A minibinder against a Staphylococcus phage protein

The target is a phage protein from Staphylococcus, or possibly one domain of it.

Target sequence: MRFNQALVNEYLALVNDVNPIHNKIVPGQLVSQKMLLTISADAYQYCINYIKPILIDENIEFIEQSEHDIIAINDDGEIKIRISLTTKK

Starting binder: MELPELIRTLELPKGRVAEVFKMTDQRGRTKFDVQIFLGDKIVNAYLANTEEEGLEYIEEVVAN

This is the structural model for those sequences.
């Protein structure tokens, strides 16, 4: 999937973020919140690690490496975001 | 793509701020994403099935 400038601009208006870096870089939280919606687990505590910036229009794939580990990865195999899950009992 | 909706911002002890986002998955189920910040860093995070569950998580973090 790709995050285009129009979607990024809509998100920035929602969160009132005026940082000009987002003419080039997708906000990490926009991506990570979409990653959370792809997870099959019910309720859980999680941690996010933002490893590398995601560029506007960069092709990103979400991969569940395990029940507790989700990554966002580009076409070159670069891991951009990692979400680690702790399932609530 | 439907964007998250910020529904709550709560000031917490020790300079923390909790944000609660209402989100809808592709099947139409509602989820509540709880993020607790110290400055610009997330220090706690929880994905809940109801707003009440999310608020209970925040209280547990504050109490501990």
């Amino acid at each position: 999937m790709r995050f285009n400038q129009a979607l990024v601009n809509e998100y920035l208006a929602l969160v009132n973020d005026v940082n000009p870096i987002h003419n080039k870089i997708v906000p990490g939280q926009l991506v990570s919140q979409k990653m959370l919606l792809t997870i099959s687990a019910d309720a859980y505590q999680y941690c996010i690690n933002y490893i590398k910036p995601i560029l506007i229009d960069e092709n990103i794939e979400f991969i569940e490496q395990s029940e507790h580990d989700i990554i966002a990865i580009n076409d070159d195999g670069e891991i951009k975001i990692r979400i680690s899950l702790t399932t609530k009992k | 793509m439907e964007l998250p909706e910020l529904i709550r911002t709560l000031e917490l002890p020790k300079g923390r701020v909790a944000e609660v986002f209402k989100m809808t998955d592709q099947r139409g189920r509602t989820k509540f994403d709880v993020q607790i910040f110290l400055g610009d860093k997330i220090v706690n995070a929880y994905l809940a099935n109801t707003e009440e569950e999310g608020l209970e998580y925040i209280e547990e973090v504050v109490a501990n």

Every structure and binding effect here is a model's prediction rather than a measurement, and experiments might tell another story.

We begin with the swap T24S, which leaves computed binding about where it was. On the binder's second strand, threonine and serine alike only graze the target's Leu37, so the lost methyl group seems to have little to do. The starting design remains the running best.

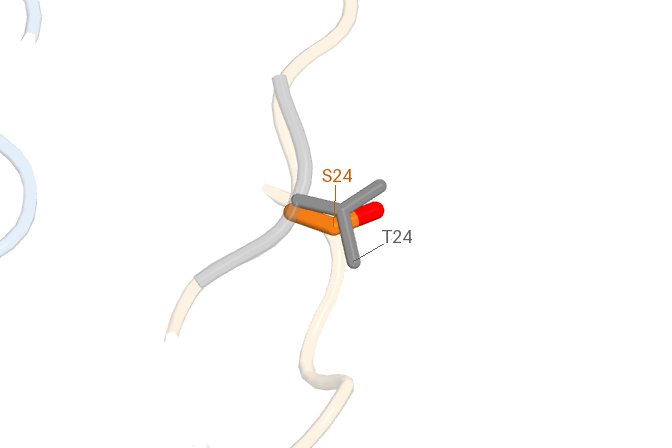
T24S, with the old side chain gray and the new one orange; target residues, blue in these close-ups, are too distant to appear here. Throughout, dashed lines are the polar contacts of just the one model drawn; the text goes by what most predictions agree on, which may be fewer bonds.

Next comes Y57W, and the modelled interaction hardly changes. Tyr57, on the binder's helix, hydrogen-bonds to the target's Gln45, whereas tryptophan only brushes it. That bond appears dispensable, and we keep the tyrosine.

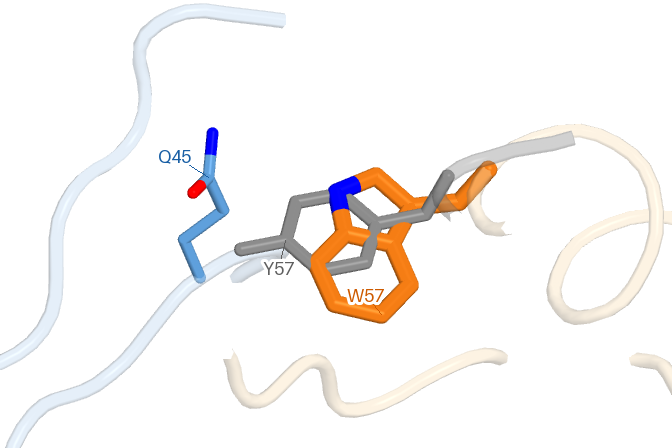
Y57W beside the target's Gln45.

With L3A, computed binding goes down. Leu3, in the binder's opening loop, rests against Leu7, Glu10 and Tyr11 on a target helix. The alanine variant cannot be placed reliably, so we have no new contacts to read, but a methyl group is probably too short to cover that patch. Leucine stays.

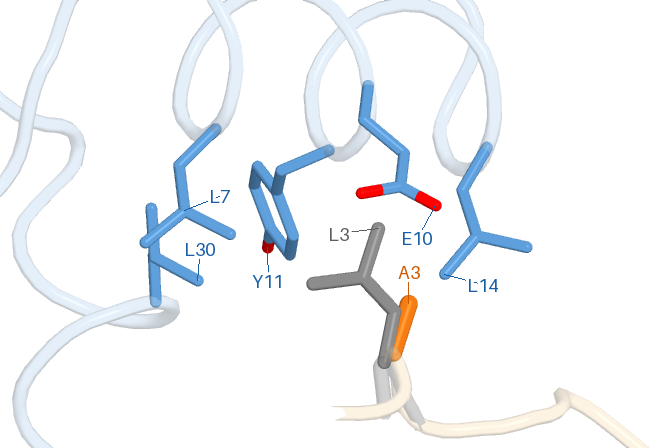
L3A among the target's Leu7, Glu10, Tyr11, Leu14 and Leu30.

The swap Q35R is predicted to strengthen binding. On the binder's third strand, glutamine hydrogen-bonds to the target's Gln29 and Tyr46. Arginine still lies against Gln29 and bonds to Tyr46, and it now bonds to the target's Ser32 as well. Its length and its spread of hydrogen-bond donors may suit this polar patch. Elsewhere, binder Phe21 meets target Val15. Arg35 joins the running best.

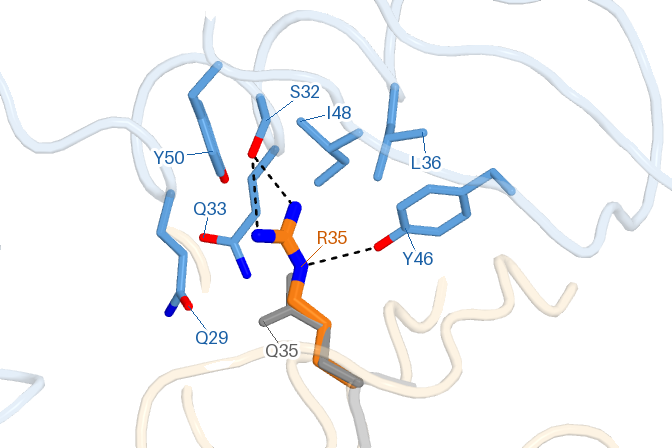
Q35R with nearby target residues, including Gln29, Ser32 and Tyr46.

Now take A48Y, where the modelled interaction gets much weaker. On the binder's fourth strand, either residue only skims the target's Ala43. Around it, binder Tyr46 leaves Ala43 and bonds to target Gln45, while binder Tyr57 loses its own bond there. The bulky ring may disturb its neighbours, though these shifts don't explain so large a drop. We keep alanine.

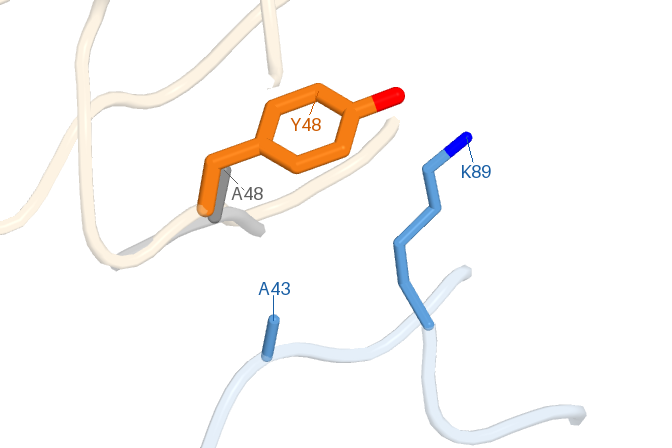
A48Y near the target's Ala43 and Lys89.

Back in the opening loop, L3K is predicted to weaken binding. Lysine forms a salt bridge with the target's Glu10 but gives up leucine's contacts with Leu7, Tyr11 and Leu14, and binder Met1 comes off target Phe3 and Leu7. Taken with the alanine result, this suggests that covering the hydrophobic patch matters more than pairing with its nearby charge. Leu3 stays.

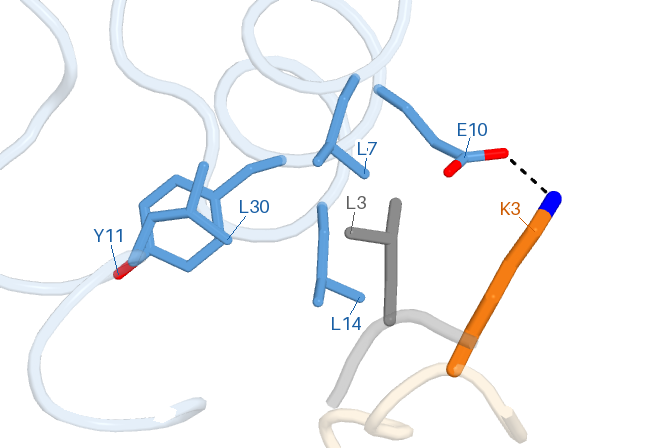
L3K facing the target's Leu7, Glu10, Tyr11, Leu14 and Leu30.

Computed binding goes down with R35A. Cutting the side chain back removes its hydrogen bonds to the target's Ser32 and Tyr46 and leaves only a faint contact with Gln29. That supports the idea that this position needs reach and polar groups, so the running best keeps arginine.

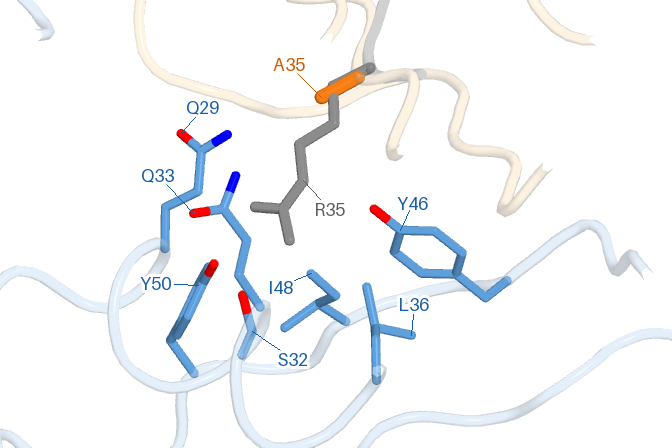
R35A and the surrounding target residues, among them Gln29, Ser32 and Tyr46.

At the next step, L47V, the modelled interaction gets stronger. Here the binder's fourth strand pairs with a target strand, through a backbone hydrogen bond to Tyr44 that both residues make. Leucine's side chain touches the target's Leu36, Ile39 and Tyr46, while valine's touches Leu36, Tyr44 and Tyr46. Binder Gln26 also gains a backbone bond to target Leu37, and binder Met23 reaches Leu36. Perhaps the shorter side chain lets the proteins settle together more closely. We carry Val47 forward.

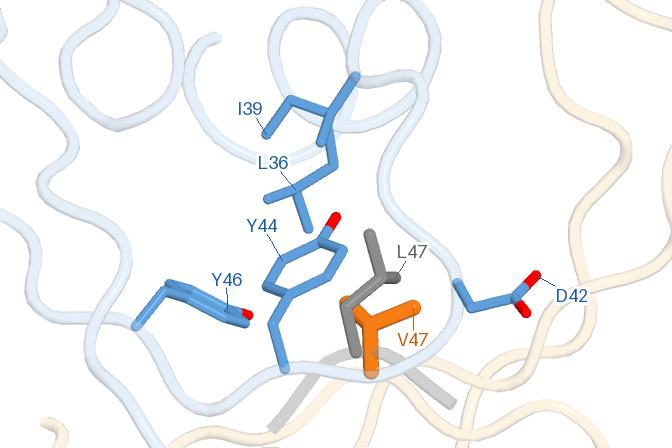
L47V against the target's Leu36, Ile39, Asp42, Tyr44 and Tyr46.

With P4N, computed binding goes up. In the opening loop, proline sits against the target's Gln33, while asparagine makes only glancing contact with Leu14, Gln33, Lys34 and Leu37. Binder Phe21 picks up target Leu14, but hydrogen bonds elsewhere to target Gln33 and Gln45 disappear. The contacts offer no clear explanation, although removing proline's rigid ring might let the loop relax. The running best now has Asn4, Arg35 and Val47.

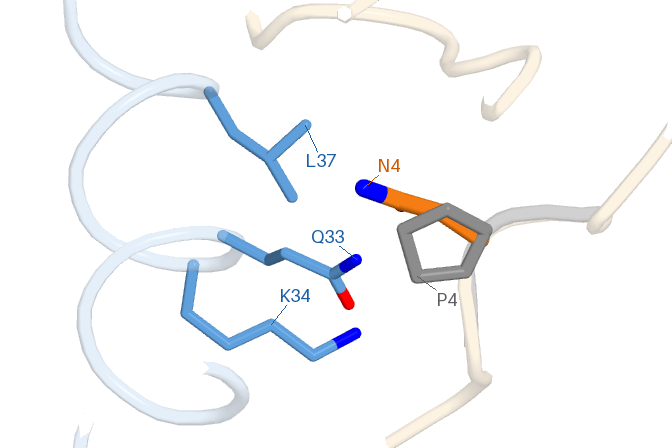
P4N next to the target's Gln33, Lys34 and Leu37.

Putting leucine back, V47L, is predicted to weaken binding greatly. The backbone bond to the target's Tyr44 survives, but the packing against that residue goes. Binder Met23 loses target Leu36, binder Asp25 loses target Leu37, and the backbone bond from binder Gln26 to Leu37 breaks. This partly mirrors the earlier swap and suggests that size here affects how the neighbouring strands sit. Valine stays.

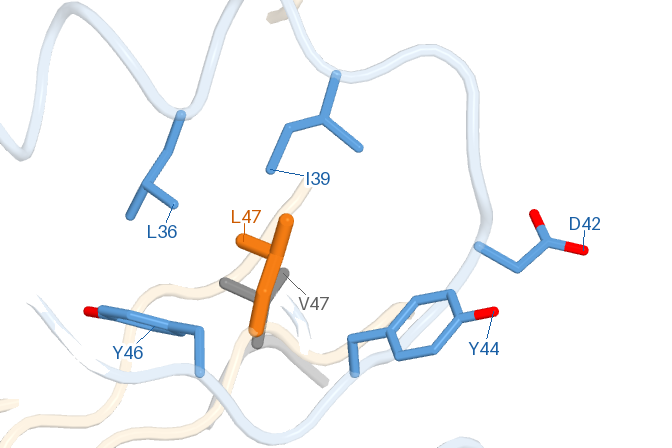
V47L amid the target's Leu36, Ile39, Asp42, Tyr44 and Tyr46.

After T24I, the modelled interaction is much the same. Isoleucine, like threonine and serine, scarcely reaches the target's Leu37, so the added hydrophobic surface apparently finds nothing to cover. We keep Thr24.

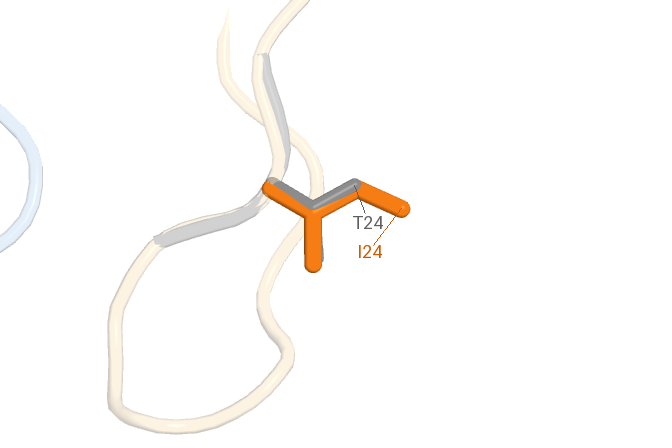
T24I, with no target residue near enough to draw.

Then N4Y, and computed binding goes down sharply. Where asparagine touches lightly, tyrosine presses against the target's Tyr11, Leu14, Leu30 and Gln33. Meanwhile binder Met1 loses target Phe3 and Lys34, and binder Glu2 loses its backbone bond to Lys34. The ring seems to win its place by displacing the loop, a reminder that more contact at one residue can cost the interface as a whole. Asn4 remains.

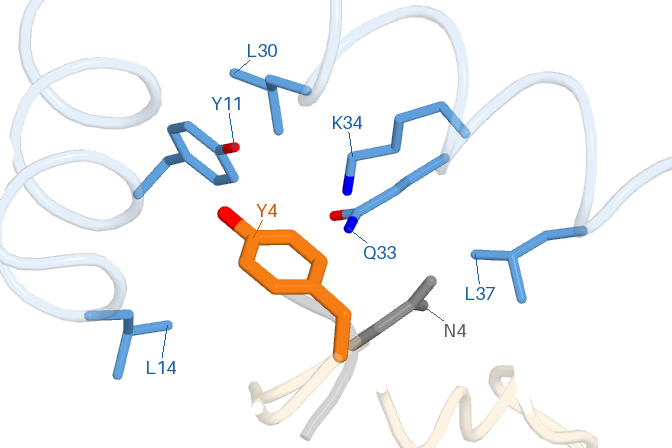
N4Y with target residues including Tyr11, Leu14, Leu30 and Gln33.

The modelled interaction gets far weaker with V47I. Isoleucine keeps valine's backbone bond and its contacts with the target's Tyr44 and Tyr46, and adds Leu36. However, binder Phe21, Asp25 and Arg29 lose their holds on target Leu14, Leu37 and Ala41, respectively. Isoleucine is branched near the backbone like valine but is as large as leucine, so bulk is the likelier problem. We stay with Val47.

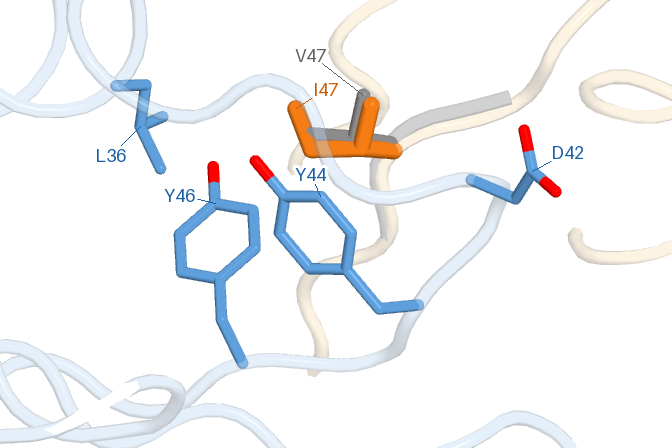
V47I alongside the target's Leu36, Asp42, Tyr44 and Tyr46.

On the third strand, K31S is predicted to weaken binding by a wide margin. Lys31 makes a salt bridge with the target's Asp42 and a hydrogen bond to its backbone. The serine variant has no dependable placement on the target, but serine lacks both charge and reach, which plausibly accounts for the loss. Lysine is retained.

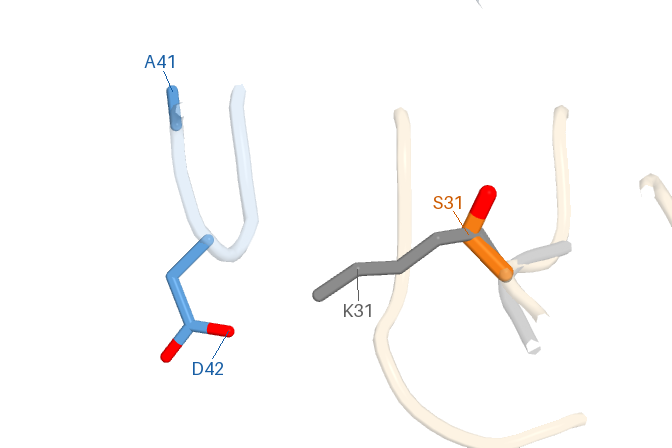
K31S near the target's Ala41 and Asp42, with the variant laid onto the earlier design's pose.

With M1K, computed binding holds roughly steady. At the tip of the opening loop, methionine lies against the target's Phe3, Leu7 and Lys34, while lysine finds no lasting partner. Chain ends are often mobile, which may be why those contacts count for little. The running best keeps Met1.

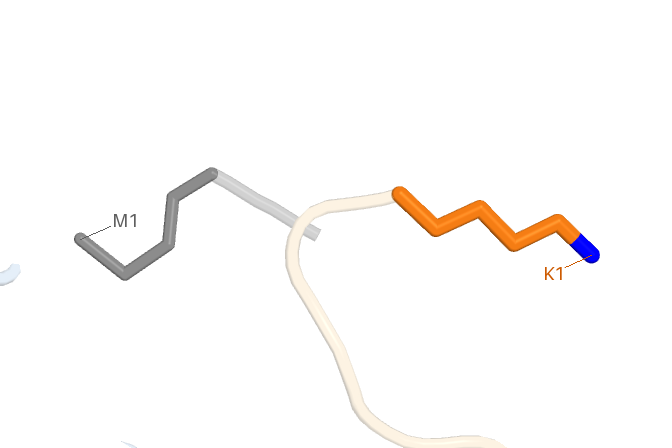
M1K, with the old binder laid onto the new pose and no target residue close enough to show.

The swap E5Q leaves the modelled interaction essentially unchanged. On the binder's first strand, neither residue keeps a contact with the target, so removing the charge probably has little to act on. Glu5 stays.

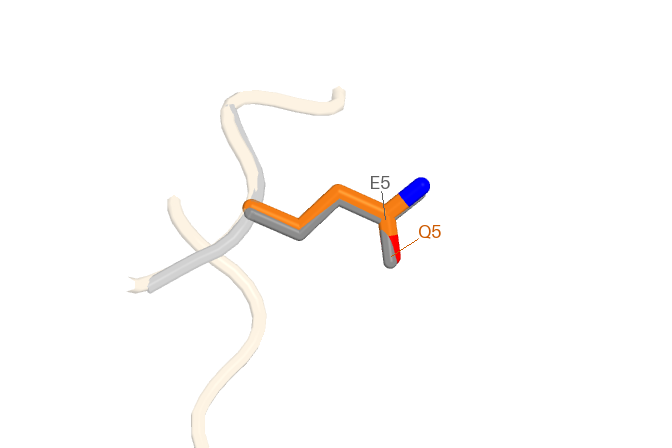
E5Q, with no target residue within drawing range.

The best design overall therefore carries P4N, Q35R and L47V. It is predicted to bind far more strongly than the starting design, and its interface is modelled with confidence.

Final binder: MELNELIRTLELPKGRVAEVFKMTDQRGRTKFDVRIFLGDKIVNAYVANTEEEGLEYIEEVVAN

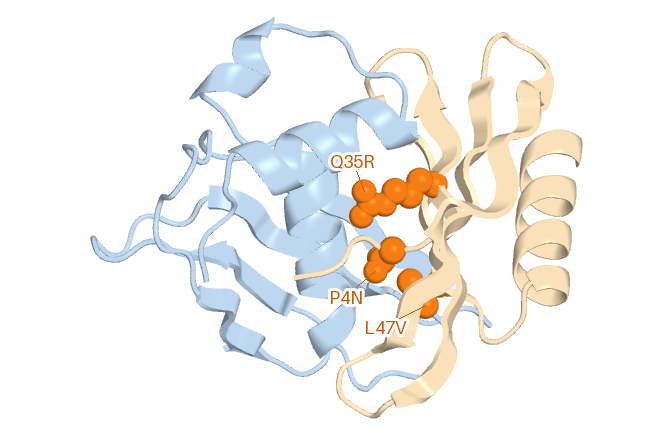
The whole final complex, with the target pale blue, the binder pale orange and the side chains that differ from the start as orange spheres.

So what does this target want from a binder? The predictions favor a strand that pairs with the target's Tyr44 and Tyr46 through the backbone of binder positions 47 and 45, with a compact valine at 47. They favor long, positively charged side chains on the neighbouring strand: Lys31 for the target's Asp42, and Arg35 for its Gln29, Ser32 and Tyr46. In the binder's opening loop, they favor a hydrophobic leucine at 3, against the target's Leu7 and Tyr11, and a modest asparagine at 4.

The same predictions argue against leucine or isoleucine at binder position 47, tyrosine at 4 or 48, alanine or lysine at 3, and short side chains at 31 or 35. The swaps tried at binder positions 1, 5, 24 and 57 make little difference to computed binding.